Designing a minibinder against siroheme decarboxylase

This site on bacterial siroheme decarboxylase poses a mixed chemical problem. An exposed strand offers backbone hydrogen bonds, a neighboring patch presents aromatic and aliphatic side chains, and arginines and lysines border both. A binder has to cover nonpolar surface while compensating the polar groups it pulls away from water.

Target sequence: MVLSDADRRLVAEIQGGLPLSSHPYAEVGERIGMREQEVIDRIAHLQREGVIKRLGIVVRHHELGYTANAMVVWDVPDARLDEVGEKLSNESCVTLCYQRPRCLPGWPYNLFSMIHGKDRQRVLNYIESIIEAQGLAGIPHKVLFSGRRFKQRGARYQ

Starting binder, 65 residues: GEYEYTFEILGTDLTDEQYEMAGMDMLEADGVFPSDFEDPPEFEVEPDPDDPNFITVTITVELRQ

Predicted complex (target, then binder):
Amino acid sequence: MVLSDADRRLVAEIQGGLPLSSHPYAEVGERIGMREQEVIDRIAHLQREGVIKRLGIVVRHHELGYTANAMVVWDVPDARLDEVGEKLSNESCVTLCYQRPRCLPGWPYNLFSMIHGKDRQRVLNYIESIIEAQGLAGIPHKVLFSGRRFKQRGARYQ
Amino acid sequence: GEYEYTFEILGTDLTDEQYEMAGMDMLEADGVFPSDFEDPPEFEVEPDPDDPNFITVTITVELRQ
Repeated sequence: MVLSDADRRLVAEIQGGLPLSSHPYAEVGERIGMREQEVIDRIAHLQREGVIKRLGIVVRHHELGYTANAMVVWDVPDARLDEVGEKLSNESCVTLCYQRPRCLPGWPYNLFSMIHGKDRQRVLNYIESIIEAQGLAGIPHKVLFSGRRFKQRGARYQ
Repeated sequence: GEYEYTFEILGTDLTDEQYEMAGMDMLEADGVFPSDFEDPPEFEVEPDPDDPNFITVTITVELRQ
């Protein structure tokens, strides 16, 4: 499934968990320019399509010690996109899985998956395990980790 | 305001331009999109000081107020 820019903003906002508030979906909507009901409907749709695998954590996962986030970008032959996407979506540590158009000629990756874990090495070990178990060794990929964010002036803290 | 983001990418076999594209994908995953930029972003691509198998991409962005 290819995500719109609005859906990508939504996914980015909620992948760390929903806010701890009386109206978490309205708060998300205010941050990304989307009405509360639209947020609810889009999340439900993205869950049905397998894009959002784990949204049920209301408490932000960073507060539970999950400090390593990896995006794995895959260069999947178009004929295998649905198969590989489904395999990745079914993995327990994969929280998001979605398709994006390639940026040719230099950036061919067309399937993105997000994996959260307690540390980088556990995430790397899990990725290697997924590749072996699901027969993905022939599919080119890159592993991208979040680093530190520094506020200079007017910066958003993470 | 001006923000600095860092990302670590496994593998040393990409061009600087490709590492910048990887960094932009991670920035968007963090909820920061090109439409948010006041000015074009600045990139630094360098070996990770702690792990020779990684490249660190630093993106400095000016975000709309």

The binder's first strand pairs with the target between Val143 and Gln152, its helix lies across target Trp107 and Leu144, and the following loop reaches target Arg8 and Arg9. All structures and binding effects here are computed estimates that only experiments could confirm. Every mutation is in the binder, and each variant is built from and compared with the running best, initially the starting design.

What is the effect of valine in place of Thr6, in the first strand?

Prediction: The mutation is predicted to be neutral and is not kept. Valine preserves backbone pairing with target Gly147 and Arg148, but trades threonine's extra hydrogen bond to the Arg148 backbone for packing against target Phe150. Binder Glu4 also gains contact with target Gln152, including a hydrogen bond. Gains and losses may roughly cancel.

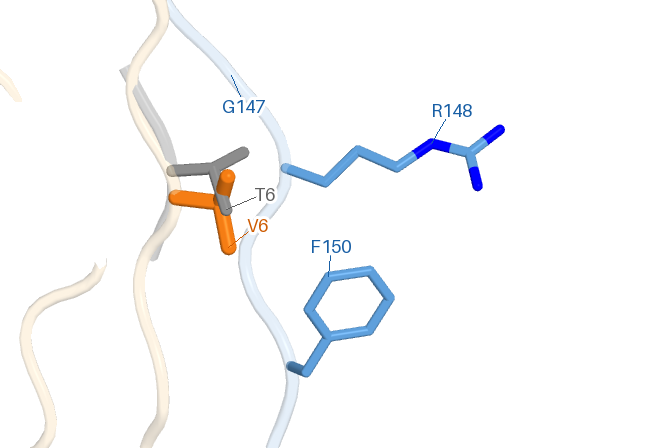
Valine in place of Thr6 near target Gly147, Arg148 and Phe150, with the old side chain gray, the new one orange and target residues blue. Dashes in these pictures mark polar contacts in a single prediction; the description keeps to bonds found in a majority of the models.

How does leucine in place of Glu4, on the same strand, fare?

Prediction: A neutral effect is expected, so Glu4 stays. Leucine keeps the backbone hydrogen bond to target Phe150 and adds packing against Phe150 and Gln152. Extra nonpolar contact here does not appear sufficient to improve the design.

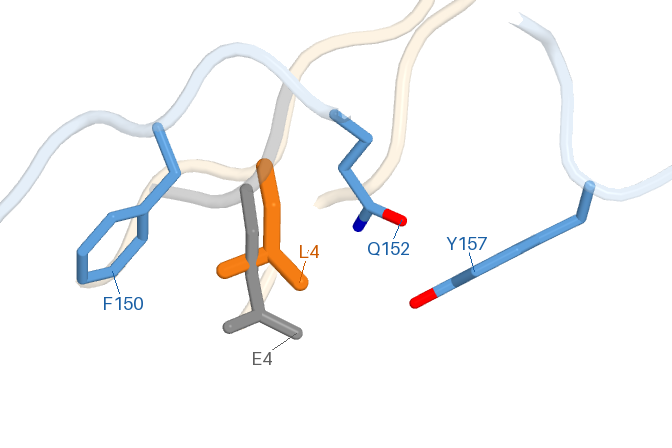
Leucine in place of Glu4, with target Phe150, Gln152 and Tyr157.

What follows from tryptophan in place of Met21, in the helix?

Prediction: This is predicted to be neutral, and methionine remains. Both side chains rest against target Cys103 and Trp107. The larger ring finds no new partner, suggesting that flexible methionine already covers this patch adequately.

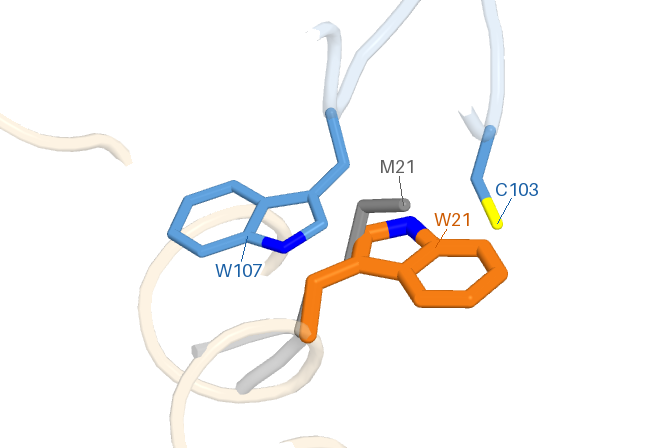
Tryptophan in place of Met21, beside target Cys103 and Trp107.

What happens with tyrosine in place of both Glu4 in the strand and Gln18 in the helix?

Prediction: The pair is predicted to be strongly deleterious and is discarded. In the running best, Glu4 pairs with target Phe150, while Gln18 hydrogen-bonds to the backbone of target Gly106 and lies against Trp107. The variant has no reliably modelled binding position. A bulky ring might fail to replace glutamine's amide, but neither mutation is tested alone.

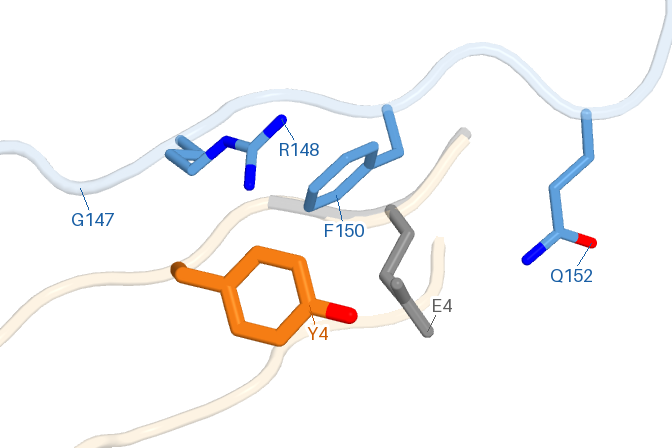
Tyrosine in place of Glu4, overlaid on the earlier pose with target Gly147, Arg148, Phe150 and Gln152.

What does alanine in place of Gly1 do at the binder's amino terminus?

Prediction: Its computed effect is neutral, and it is not adopted. Neither residue holds a lasting contact with the target, so the added methyl group probably has little to act on.

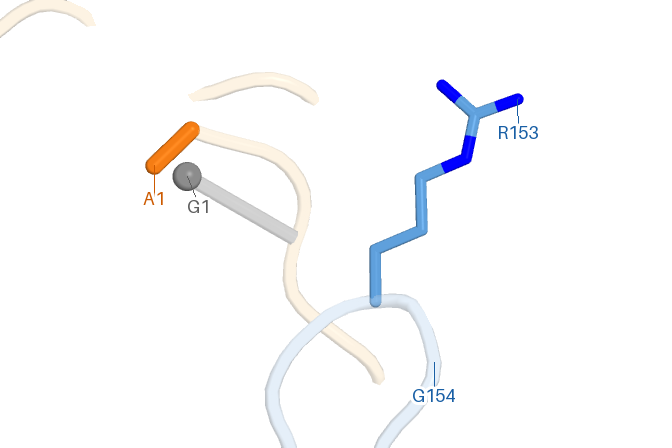
Alanine in place of Gly1, with target Arg153 and Gly154.

How does a variant fare with aspartate in place of Glu8, phenylalanine in place of Gln18, valine in place of Ala22 and isoleucine in place of Phe54?

Prediction: It is predicted to be deleterious and is set aside. Beforehand, strand residues Glu8 and Phe54 both meet target Arg120 and Phe145, with Glu8 forming a salt bridge to the arginine. Helix residues Gln18 and Ala22 both touch target Trp107. A shorter acid might not reach, or valine might crowd the helix face, but the variant's placement is too uncertain to tell.

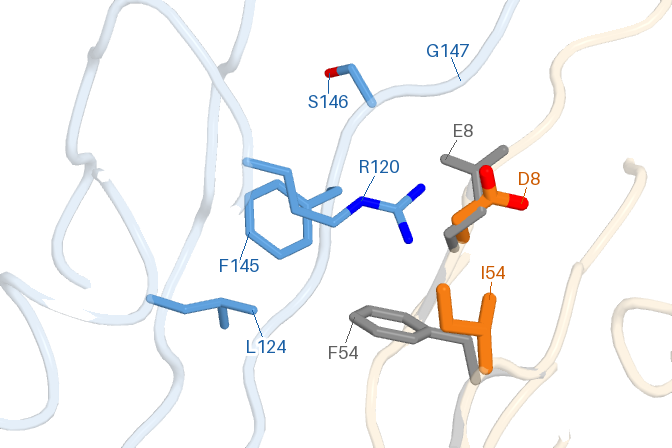
Aspartate in place of Glu8 and isoleucine in place of Phe54, overlaid on the earlier pose near target Arg120, Leu124 and Phe145.

What comes of glutamine in place of Glu2, early in the first strand?

Prediction: The change is expected to be neutral, leaving the running best as it is. Backbone pairing with target Gln152 persists, and the new side chain also leans on that residue. Since the pairing uses main-chain atoms, the charge may matter little.

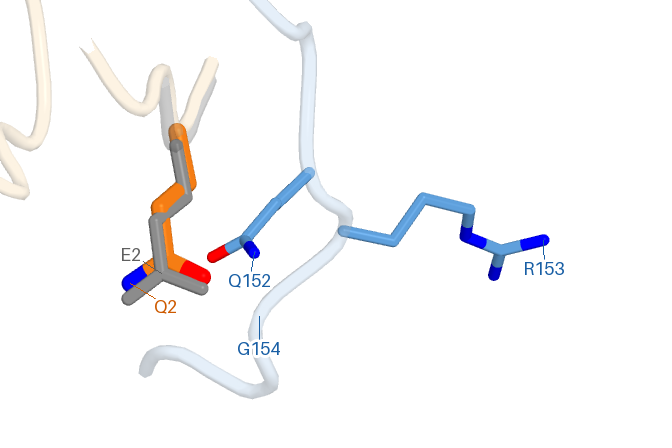
Glutamine in place of Glu2, with target Gln152, Arg153 and Gly154.

What is the effect of valine in place of Thr6 together with histidine in place of Leu10, both in the first strand?

Prediction: The combination is predicted to be beneficial and becomes the running best. Val6 again exchanges a hydrogen bond for contact with target Phe150. His10 keeps leucine's backbone pairing with target Val143 and adds packing against target Leu124. Because Val6 alone is neutral, the gain probably depends on histidine, by itself or in cooperation with valine.

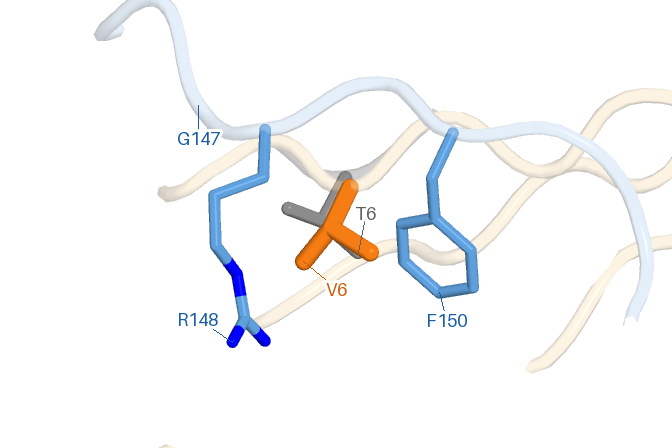
Valine in place of Thr6, with target Gly147, Arg148 and Phe150.

What happens with serine in place of Glu4, phenylalanine in place of Gln18, leucine in place of Ala22 and aspartate in place of Glu28?

Prediction: A strongly deleterious effect is computed, and none is kept. No dependable complex emerges. Besides altering the paired strand, the variant removes the amide that bonds to target Gly106, enlarges a small residue facing target Trp107 and Leu144, and shortens the acid bridging target Arg8 and Arg100. Every variant with an aromatic residue at binder position 18 loses ground, although other mutations always accompany it.

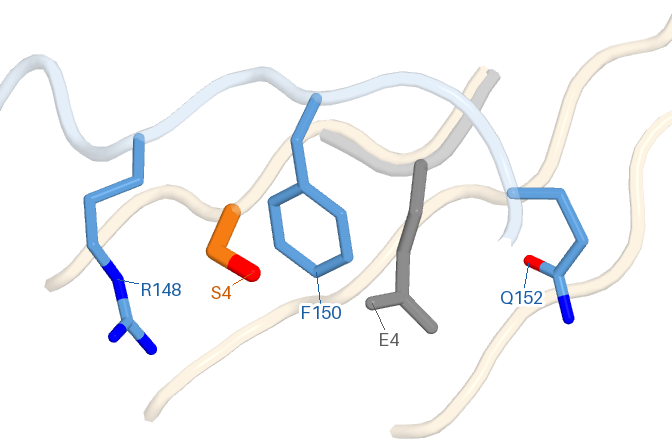
Serine in place of Glu4, overlaid on the earlier pose with target Arg148, Phe150 and Gln152.

What results from glutamine in place of Glu2, methionine in place of Tyr3, valine in place of His10 and alanine in place of Asp48?

Prediction: Together they are predicted to be neutral and are not carried forward. Gln2 retains the contacts with target Gln152. Where Tyr3 touches target Lys151, Met3 also reaches Arg149, Phe150 and Tyr157. Val10 packs against target Val143 and Phe145 instead of Leu124, perhaps an adequate substitute. Meanwhile, loop position 48 loses a faint contact with target Arg120, and binder Val6 loses its backbone bond to target Gly147, possibly offsetting the added packing.

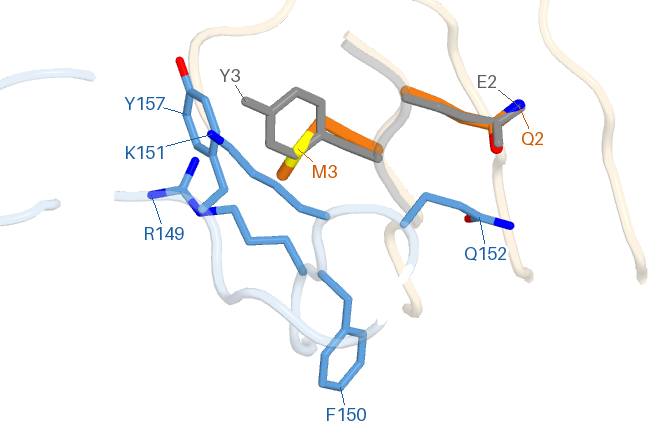
Methionine in place of Tyr3 and glutamine in place of Glu2, with target Arg149, Phe150, Lys151, Gln152 and Tyr157.

How does the binder respond to methionine in place of Glu4, valine in place of Ala29, leucine in place of Gly31 and glutamate in place of Phe33?

Prediction: This set is predicted to be strongly deleterious and is dropped. Previously, the backbones of Glu4 and Ala29 bond to target Phe150 and Gln15, respectively. In the loop, Gly31 grazes target Arg9 and Ala12, and Phe33 lies against target Arg8 and Arg9. Added bulk or loss of the ring could disturb this region, but the variant cannot be positioned with confidence.

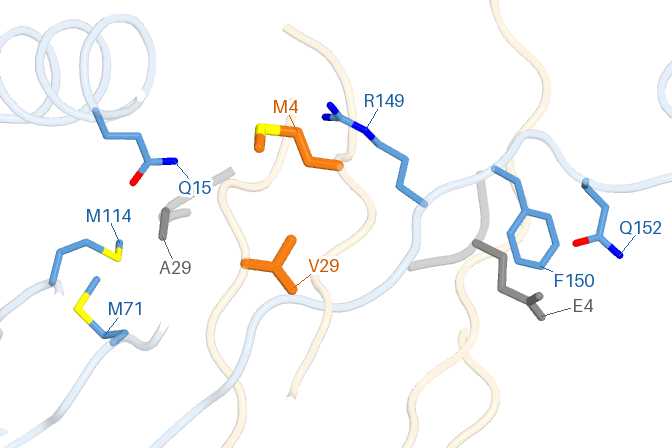
Valine in place of Ala29 and methionine in place of Glu4, overlaid on the earlier pose near target Gln15, Met71, Phe150 and Gln152.

What follows from histidine in place of Val6, tryptophan in place of His10, isoleucine in place of Leu14 and tyrosine in place of Phe33?

Prediction: The expected effect is strongly deleterious, so the running best stands. All the replaced side chains provide packing: Val6 against target Phe150, His10 against target Leu124, Leu14 against target Trp107 and Lys142, and Phe33 against target Arg8 and Arg9. Larger or differently branched replacements may fit poorly, though without a trustworthy structure the cause stays open.

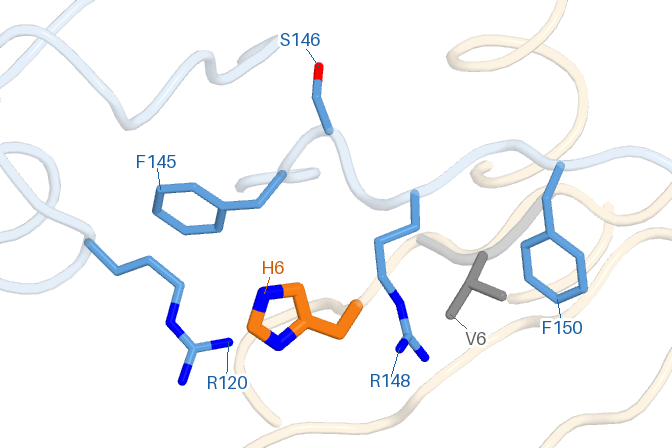
Histidine in place of Val6, overlaid on the earlier pose near target Phe145, Ser146, Arg148 and Phe150.

What does leucine in place of Gly31 do on its own?

Prediction: It is predicted to be strongly deleterious, and glycine stays. Gly31 sits just after the helix, only brushing target Arg9 and Ala12, yet with leucine no convincing bound arrangement is found. Glycine may allow a backbone turn that leucine resists, or occupy a gap too narrow for a large side chain. This mutation could be enough to explain the earlier result for the combination containing it.

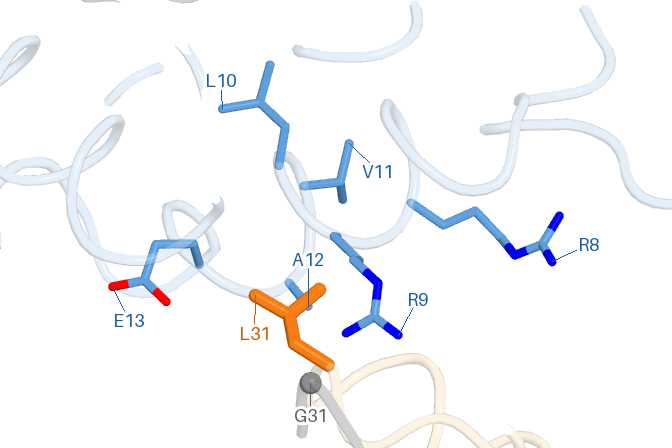
Leucine in place of Gly31, overlaid on the earlier pose near target Arg8, Arg9 and Ala12.

How does isoleucine in place of Val45, in the second strand, fare?

Prediction: A beneficial effect is predicted, and Ile45 joins the running best. Neither side chain steadily touches the target, but binder Asp48 gains a salt bridge with target Arg120. The extra carbon may adjust packing within the binder and so reposition the nearby loop.

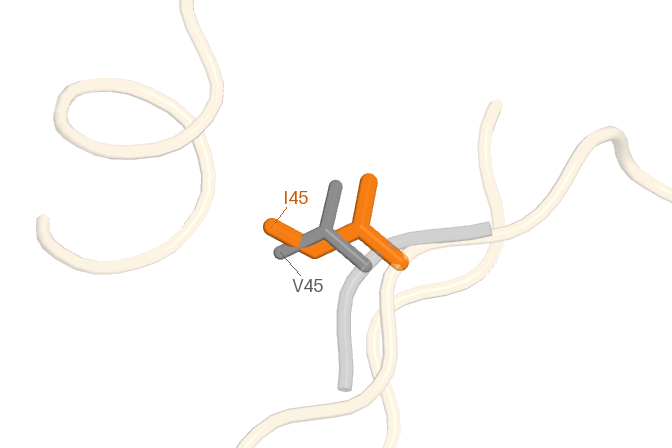
Isoleucine in place of Val45, with no target residue close enough to be drawn.

What happens with valine in place of both Ile9 in the first strand and Thr56 in the third?

Prediction: The pair is computed to be neutral and is not retained. Val9 contacts target Leu144 as isoleucine does, suggesting that either branched side chain serves, while position 56 stays off the interface. Binder Ala29 gains a backbone hydrogen bond to target Gln15, and binder Asp51 a salt bridge to target Arg120, without a net benefit.

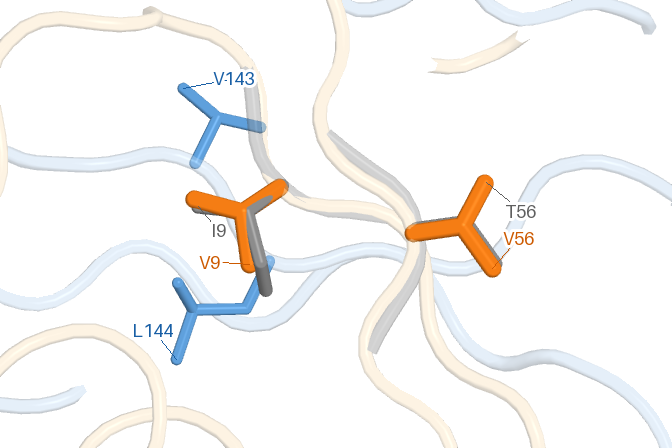
Valine in place of Ile9 and of Thr56, with target Val143 and Leu144.

What results from threonine in place of Asp25, histidine in place of Asp30, leucine in place of Phe37 and valine in place of Asp39?

Prediction: The variant is predicted to be beneficial, and all four mutations enter the running best. In the helix, Thr25 gives up aspartate's salt bridge to target Arg100, keeps the hydrogen bond to Trp107 and contact with Phe112, and adds packing against Leu144. Its hydroxyl and methyl groups plausibly suit this largely nonpolar patch. His30 packs against and hydrogen-bonds to target Ser146, whereas Asp30 only skims target Ala12.

Loop positions 37 and 39 make no persistent target contact before or after, and binder Leu14 loses touch with target Trp107. No single mutation can be credited with the gain.

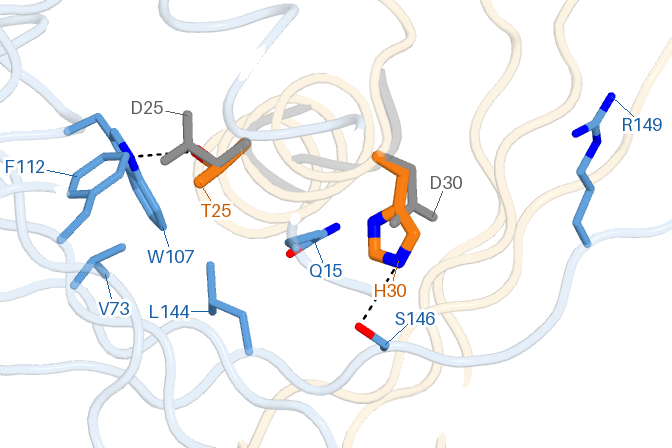
Threonine in place of Asp25 and histidine in place of Asp30, near target Trp107, Phe112, Leu144 and Ser146.

What is the effect of leucine in place of Thr60, in the third strand?

Prediction: This mutation is expected to be neutral and is left out. Leucine reaches target Gln152, where threonine has no stable contact. As with leucine at binder position 4, touching this polar residue seems to add little.

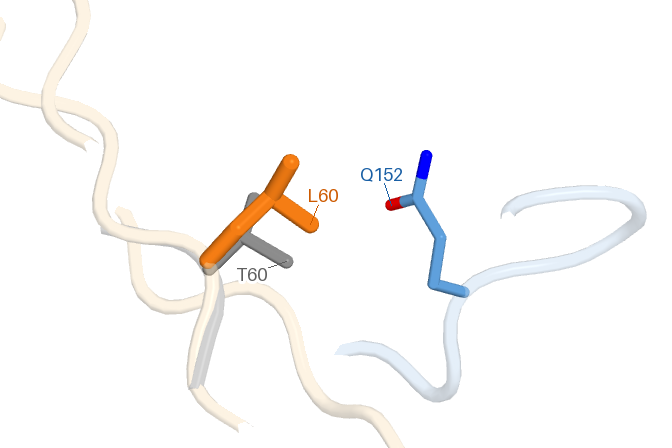
Leucine in place of Thr60, beside target Gln152.

The overall best design carries Val6, His10, Thr25, His30, Leu37, Val39 and Ile45. It is predicted to be a large improvement on the start, with a confidently modelled interface.

Final sequence: GEYEYVFEIHGTDLTDEQYEMAGMTMLEAHGVFPSDLEVPPEFEIEPDPDDPNFITVTITVELRQ

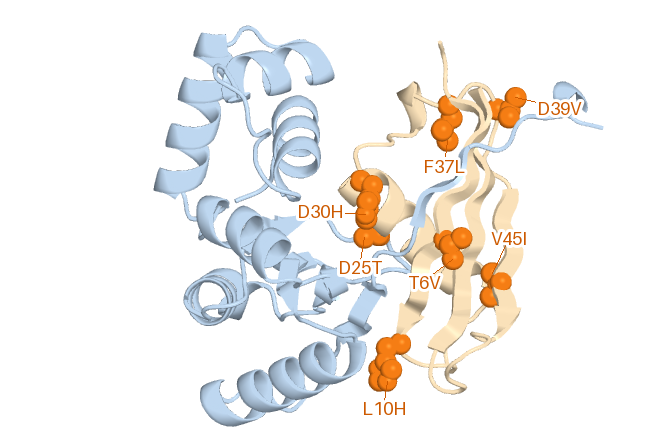
The whole final complex, with the target pale blue, the binder pale orange and side chains that differ from the start as orange spheres.

Against this target, the predictions favor a strand whose backbone pairs through binder positions 2, 4, 6, 8 and 10. Its side chains supply packing: valine at 6 against target Phe150, a branched aliphatic residue at 9 against target Leu144, and histidine at 10 against target Leu124. In the helix, the favored design covers the patch around target Trp107 and Leu144 with nonpolar Met21, Ala22 and Met26, while Gln18, Thr25 and His30 combine packing with hydrogen bonds. Binder acids meet the basic border: Glu8 and Asp48 at target Arg120, Asp13 at Lys142, Glu28 at Arg8 and Arg100, and Asp36 at Arg9. Binder Ile45 appears to help indirectly.

The predictions argue most clearly for keeping binder Gly31 and avoiding leucine there. Aromatic residues at 18, larger residues at 22 and replacements for Phe33 also warrant caution, although that evidence comes only from combined mutations. Extra packing around target Gln152 brings no predicted gain by itself.